# Antibody variants against a DUF427 domain-containing protein

The target, a DUF427 domain-containing protein: MKATWNGQIIARSSDTVVVEGNHYFPLESVRQEFLRPSDTHTVCPWKGTASYSTLEVGGERNPDAAWFYPEPKDAARQIRGRVAFWKGVQVQED

The starting antibody Fv, numbered sequentially along each chain: VH: EVQLVESGGGLVQPGRSLRLSCTASGFTGNIHIIDWVRQAPGKGLEWVAEIQTSVLFTHTEYAESVKGRFTISRDDSKSIVYLQMNSLRTEDTALYYCTRTSVEFDGEEVYKSMDVWGKGTTVTVSS VL: DIQMTQSPSSVSASVGDRVTITCRASQSVRKKLNWYQQKPGKAPKLLIYKASTLHSGVPSRFSGSGSGTDFTLTISSLQPEDFASYFCQQTGGYPYTFGGGTKVEME

Every structure and every effect on binding described here is a computed prediction, not a measurement.

## 1. Heavy E109H

In the starting design, our first reference, heavy E109 in CDR-H3 hydrogen-bonds to target S14 but lies near the like-charged D15. What would you expect from heavy E109H?

Expect much weaker predicted binding, so the reference stays. The antibody can no longer be placed reliably on the target, leaving no new contacts to read. The hydrogen bond may matter more than relief from the repulsion.

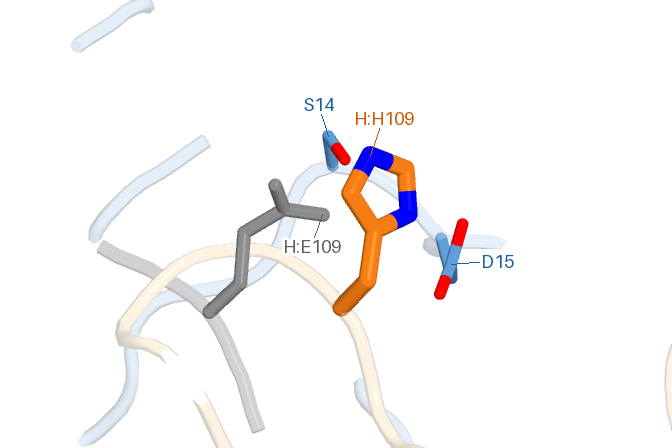
Heavy E109H beside target S14 and D15, with the old side chain gray, the new one orange and target residues blue. Throughout, dashed lines are the polar contacts of just the one model drawn; the text goes by what most predictions agree on, which may be fewer bonds.

## 2. Heavy L56I and F57M

In CDR-H2, heavy L56 rests against target L35, F68 and V83, and heavy F57 against L27, F68, P70 and G81. Would a variant with L56I and F57M bind better or worse than the reference?

Far better, by prediction, and it becomes the reference. Heavy I56 trades target V83 for L27, heavy M57 keeps the ring's partners, and heavy N30 and I31 gain contacts with target Q32 and L27, respectively. A β-branched side chain beside a flexible one may fit this hydrophobic patch more closely, though neither replacement can be credited alone.

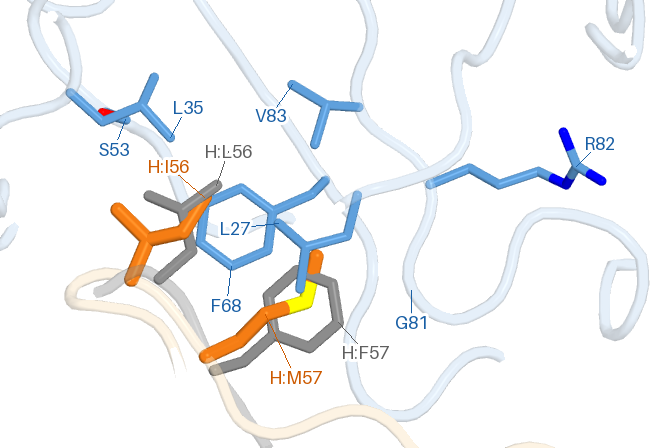
Heavy L56I and F57M among target L27, L35, F68, G81 and V83.

## 3. Heavy H59R and G107Y

Heavy H59 in CDR-H2 lies against target R80 and G81, while heavy G107 in CDR-H3 grazes target I9. If H59R and G107Y are made, does binding suffer?

Yes, predicted binding suffers badly. Heavy R59 loses the packing and brings a positive charge close to target R80, and heavy Y107 only brushes target R12. Repulsion between heavy R59 and target R80 is a plausible cause, although the tyrosine may contribute.

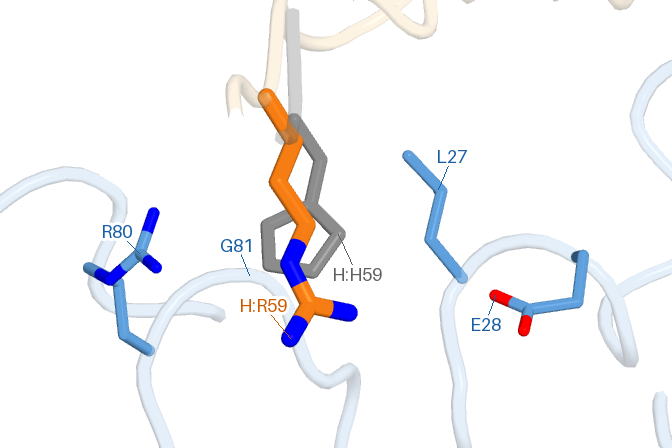
Heavy H59R with target L27, E28, R80 and G81.

## 4. Heavy S54G and I56N

Heavy S54 in CDR-H2 touches target L27, and heavy I56 covers target L27, L35 and F68. Is binding gained or reduced with S54G and I56N?

Greatly reduced, in the model. Heavy G54 hardly reaches the target. Heavy N56 keeps target F68 but leaves L27 and L35, meeting P37 and hydrogen-bonding to the backbone of S38 and Y52. These polar contacts probably cannot repay the lost hydrophobic cover, and glycine may also loosen the loop.

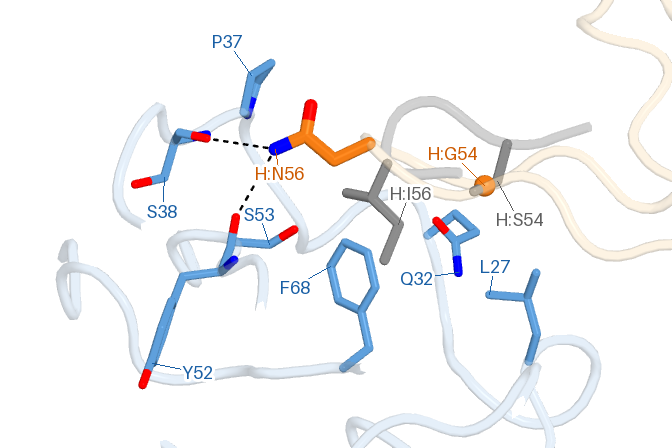
Heavy S54G and I56N with target L27, Q32, P37, S38, Y52 and F68.

## 5. Heavy I33T and light R30P

Heavy I33 in CDR-H1 just reaches target E28, while light R30 in CDR-L1 has no consistent partner. Would a variant with heavy I33T and light R30P bind more weakly than the reference, or more strongly?

More weakly, the prediction says. Heavy T33 hydrogen-bonds to target E28, but that acid now lies near heavy E50, and heavy N30 and I31 lose their packing on target Q32 and L27. Those shifts may outweigh the new bond. Light P30 remains unengaged, though it could alter its loop.

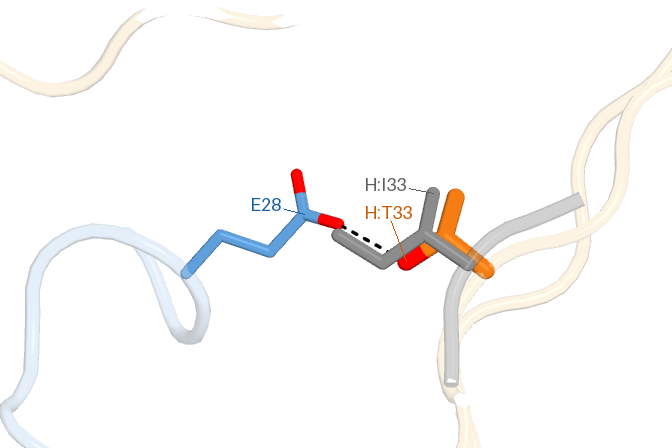
Heavy I33T beside target E28.

## 6. Heavy N30Q and F105D

Heavy N30 in CDR-H1 leans on target Q32, and heavy F105 in CDR-H3 skims target I9 and R31. Do N30Q and F105D together strengthen or weaken the complex?

They are predicted to weaken it. Neither new side chain holds a lasting contact, and heavy I31 comes away from target L27 and Q32. The longer amide may fit poorly, or the aromatic ring may be missed; this pair cannot separate the two.

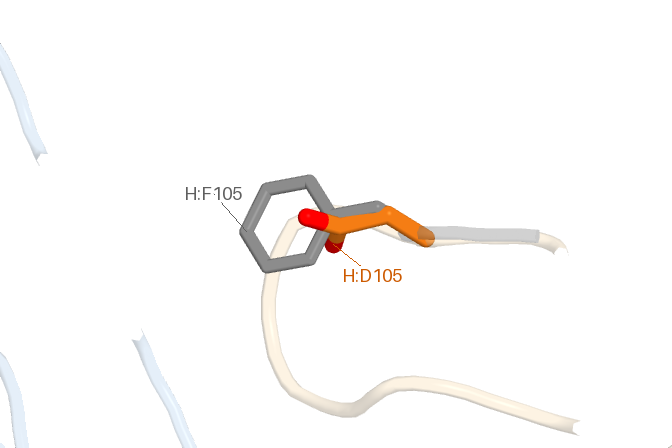
Heavy F105D, with the old binder laid onto the new pose and no target residue close enough to draw.

## 7. Heavy I33D

The reference still has heavy I33 in slight contact with target E28. What would you expect if heavy I33D were applied?

Expect a large fall in computed binding. Heavy D33 and E50 both sit near target E28, which loses its hydrogen bond from heavy Q52, and some CDR-H1 packing goes too. Crowding carboxylates together is the likely problem.

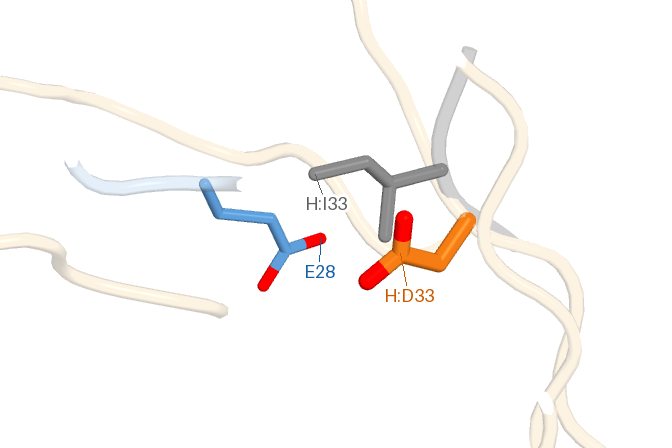
Heavy I33D beside target E28.

## 8. Heavy I33M and I56F

Heavy I33 lies at the edge of target E28, and heavy I56 nestles among target L27, L35 and F68. Would a variant with I33M and I56F bind better or worse than the reference?

Far worse, as modelled. No dependable arrangement of the complex emerges, so contacts cannot explain the loss. Since both replacements remain hydrophobic, size or shape is the suspect, perhaps a ring too bulky for heavy position 56.

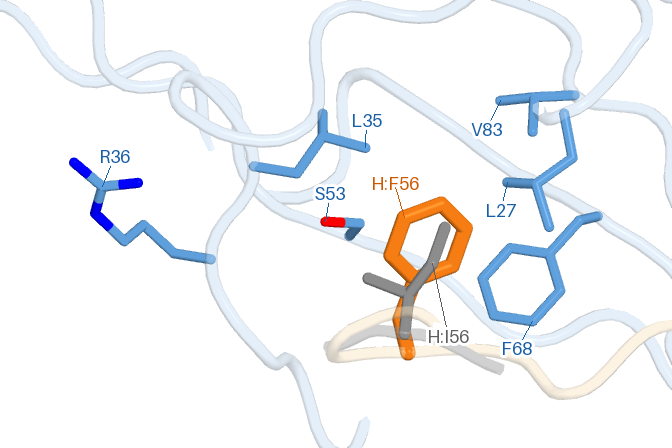
Heavy I56F among target L27, L35, F68 and V83.

## 9. Heavy S54L

The small heavy S54 sits against target L27. If heavy S54L is made, does binding suffer?

Yes, modelled binding suffers severely. Heavy L54 contacts target L27 and Q32, but heavy N30 and I31 lose their hold on those same residues. Leucine seems to displace its CDR-H1 neighbours, so added hydrophobic bulk can cost more than it gains.

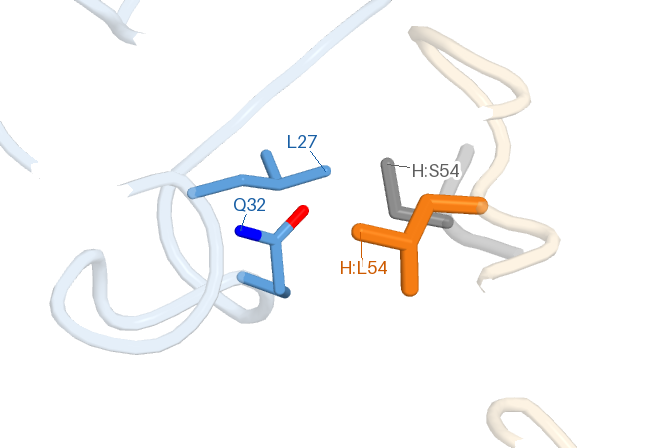
Heavy S54L with target L27 and Q32.

## 10. Heavy I56F and F105W

Heavy I56 meets target L27, L35 and F68, whereas heavy F105 only grazes target I9 and R31. Is binding gained or reduced with I56F and F105W?

Sharply reduced, by prediction, with no trustworthy pose to inspect. Both variants containing heavy I56F behave this way, which casts suspicion on phenylalanine there, although neither tests it alone.

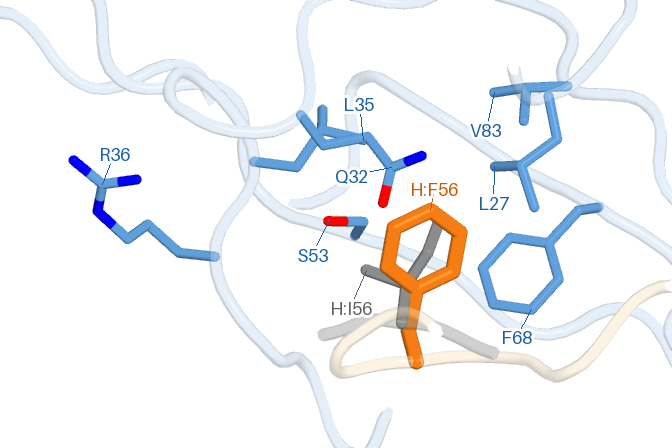
Heavy I56F with target L27, Q32, L35, F68 and V83.

## 11. Heavy G107D

Heavy G107 makes only a glancing contact with target I9. Would the G107D variant bind more weakly than the reference, or more strongly?

More strongly, in the prediction, and it becomes the reference. Heavy D107 hydrogen-bonds through its backbone to target R12, while heavy F105 gains packing on target S29 and light R30 on target S14. Aspartate may steady a loop that glycine leaves mobile. Its charge may also suit the nearby arginine, though no salt bridge appears.

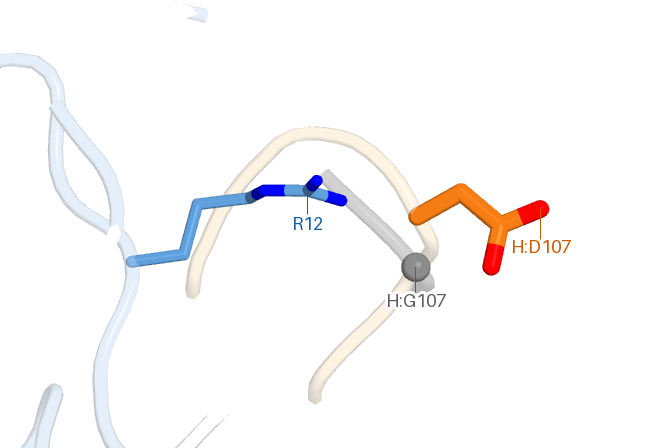
Heavy G107D beside target R12, with the old binder laid onto the new pose.

## 12. Heavy V110W

Heavy V110 in CDR-H3 rests on target E28 and S29. Does V110W strengthen or weaken the complex?

It does neither appreciably, as computed, so valine stays. Heavy W110 keeps those partners, extends to target S13 and P26, and hydrogen-bonds to S13. Meanwhile target E28 loses contact with heavy I31 and lies near the acidic heavy E50. There is apparently room for a ring, but gains and costs may cancel.

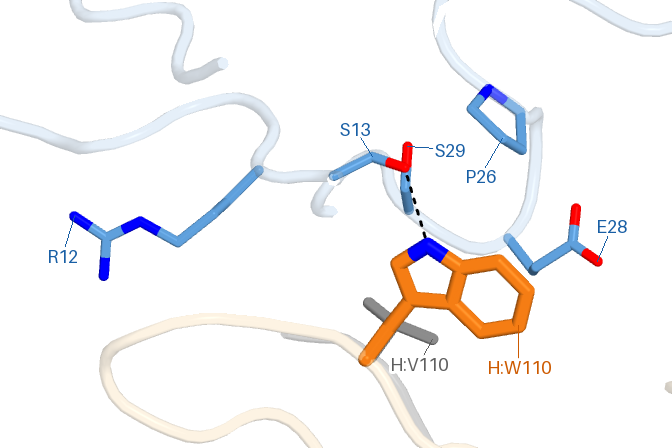
Heavy V110W with target R12, S13, P26, E28 and S29.

## 13. Heavy V103T and E108Q

In CDR-H3, heavy V103 lightly touches target E28, and heavy E108 brushes target R12. What would you expect from V103T with E108Q?

Expect roughly unchanged predicted binding; neither replacement is kept. Heavy T103 still just reaches target E28, and heavy Q108 skims target R12 and D94. Similarly shaped side chains at such loose contacts probably have little to change.

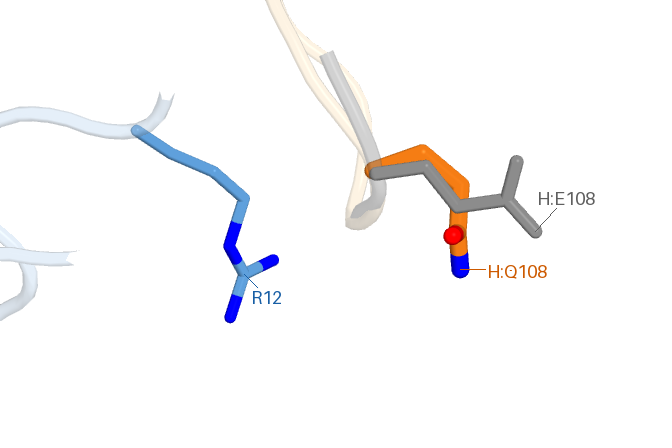
Heavy E108Q beside target R12.

## 14. Heavy E109H and light Y94K

Heavy E109 hydrogen-bonds to target S14, and light Y94 in CDR-L3 grazes target E28. Would a variant with heavy E109H and light Y94K bind better or worse than the reference?

Worse, according to the model. Heavy H109 loses the bond and merely brushes target R12, while light K94 forms no salt bridge with target E28. Light R30 also leaves target S14. Together with variant 1, this suggests that histidine is a poor substitute for the carboxylate.

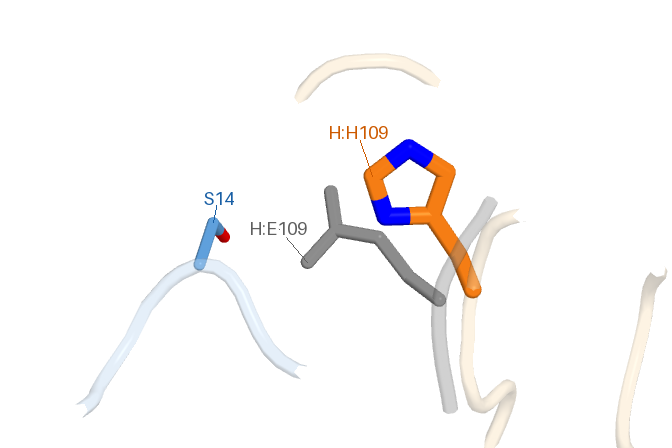
Heavy E109H beside target S14.

## 15. Heavy E109D and V110Y

Heavy E109 bonds to target S14, and its neighbour V110 lies over target E28 and S29. If E109D and V110Y are made, does binding suffer?

No, predicted binding improves, and this variant becomes the reference. Heavy D109 packs against target S14 and hydrogen-bonds to both its side chain and backbone. Heavy Y110 spans target S13, P26, E28 and S29 and hydrogen-bonds to E28. The shorter acid may seat the loop more closely while the ring covers more surface, but their shares are unknown.

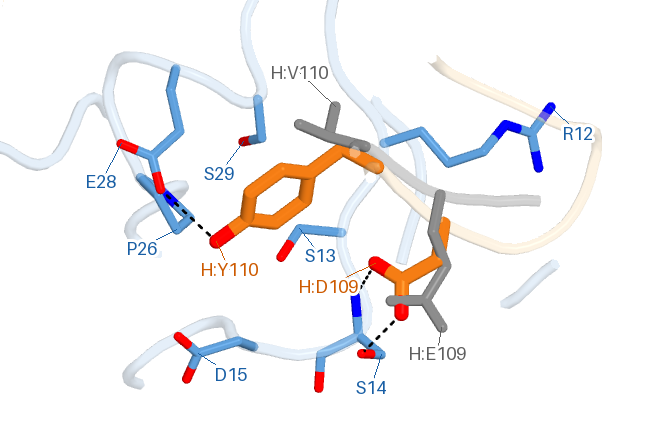
Heavy E109D and V110Y with target S13, S14, P26, E28 and S29.

## 16. Heavy F105L and E108Y

Heavy F105 now rests on target S29 and R31, while heavy E108 scarcely reaches target R12 and D94. Is binding gained or reduced with F105L and E108Y?

Neither; computed binding is about the same, and the reference stands. Heavy L105 makes only light contacts, heavy Y108 stays peripheral, and heavy V103 settles against target E28. That added packing may offset the loss of the phenylalanine.

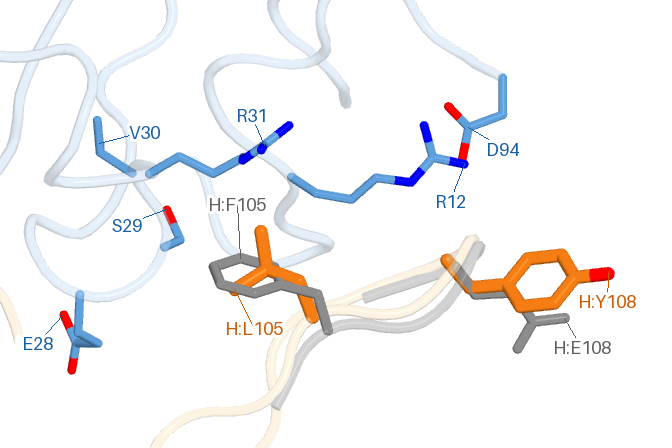
Heavy F105L and E108Y with target R12, E28, S29, R31 and D94.

## 17. Heavy Y110N and K112N

Heavy Y110 covers target S13, P26, E28 and S29, and heavy K112, also in CDR-H3, forms a salt bridge with E28. Would a variant with Y110N and K112N bind more weakly than the reference, or more strongly?

Much more weakly, by prediction. Heavy N110 retains only target S29, and heavy N112 hardly touches target E28. Losing the ring's packing, its hydrogen bond and the salt bridge together probably outweighs a new bond from heavy Q52 to the target E28 backbone.

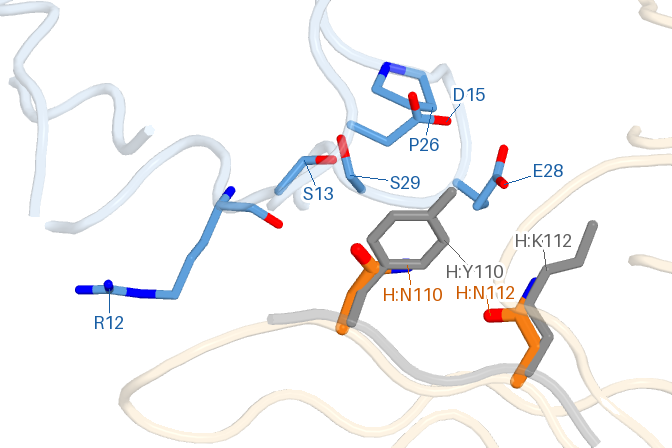
Heavy Y110N and K112N with target S13, P26, E28 and S29.

## 18. Heavy V103K

Heavy V103 is just within reach of target E28. Does V103K strengthen or weaken the complex?

It greatly weakens the modelled complex. Heavy K103 lies against target E28 and hydrogen-bonds to the backbone of E28 and V30, without forming a salt bridge. Heavy N30 and I31 lose their packing on target Q32 and L27, suggesting that the long side chain wedges CDR-H1 away.

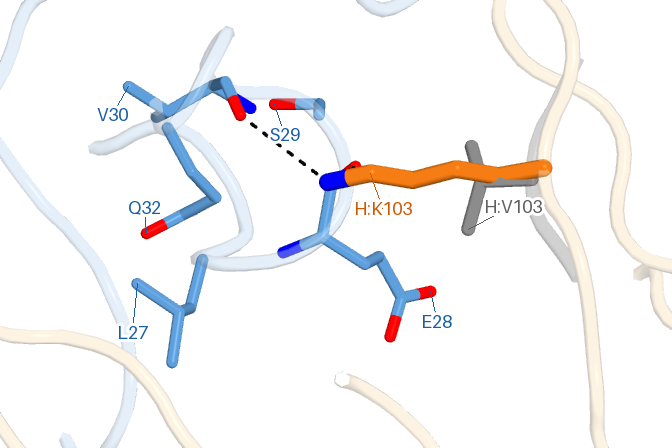
Heavy V103K with target L27, E28, S29, V30 and Q32.

## What the target wants from a binder

Variant 15 is the best overall. It carries heavy L56I, F57M, G107D, E109D and V110Y and is predicted to bind far better than the start, with a confidently modelled interface.

Its sequence: VH: EVQLVESGGGLVQPGRSLRLSCTASGFTGNIHIIDWVRQAPGKGLEWVAEIQTSVIMTHTEYAESVKGRFTISRDDSKSIVYLQMNSLRTEDTALYYCTRTSVEFDDEDYYKSMDVWGKGTTVTVSS VL: DIQMTQSPSSVSASVGDRVTITCRASQSVRKKLNWYQQKPGKAPKLLIYKASTLHSGVPSRFSGSGSGTDFTLTISSLQPEDFASYFCQQTGGYPYTFGGGTKVEME

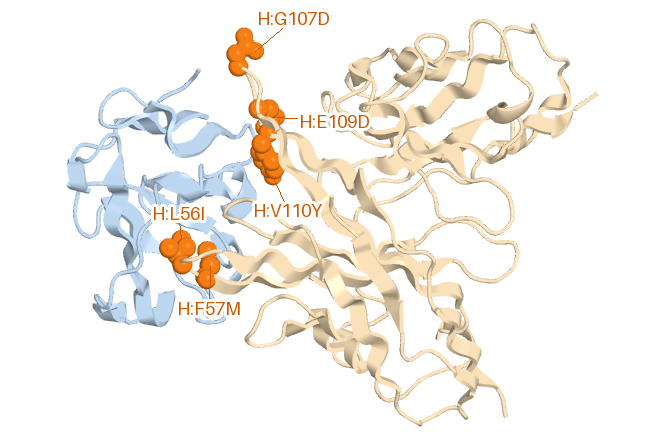
The whole final complex, with the target pale blue, the binder pale orange and side chains that differ from the start as orange spheres.

On the hydrophobic patch around target L27, L35 and F68, the predictions favor nonaromatic, hydrophobic side chains: heavy I56 paired with M57. Beside them, they favor a small serine at heavy 54, with heavy N30 and I31 resting against target Q32 and L27. Many variants with weaker predicted binding lose this CDR-H1 packing, even while gaining contacts elsewhere.

On the polar surface, they favor aspartate at heavy 107 near target R12, and aspartate at heavy 109 on target S14 together with tyrosine at heavy 110. Target E28 takes hydrogen bonds from heavy Q52 and Y110 and a salt bridge from heavy K112. Heavy 108 appears tolerant, as do heavy 103 toward threonine and heavy 105 toward leucine.

The predictions argue against aspartate at heavy 33, leucine at heavy 54, lysine at heavy 103 and histidine at heavy 109. Paired replacements also warn, less directly, against phenylalanine or asparagine at heavy 56, arginine at heavy 59 beside target R80, and short amides at heavy 110 and 112.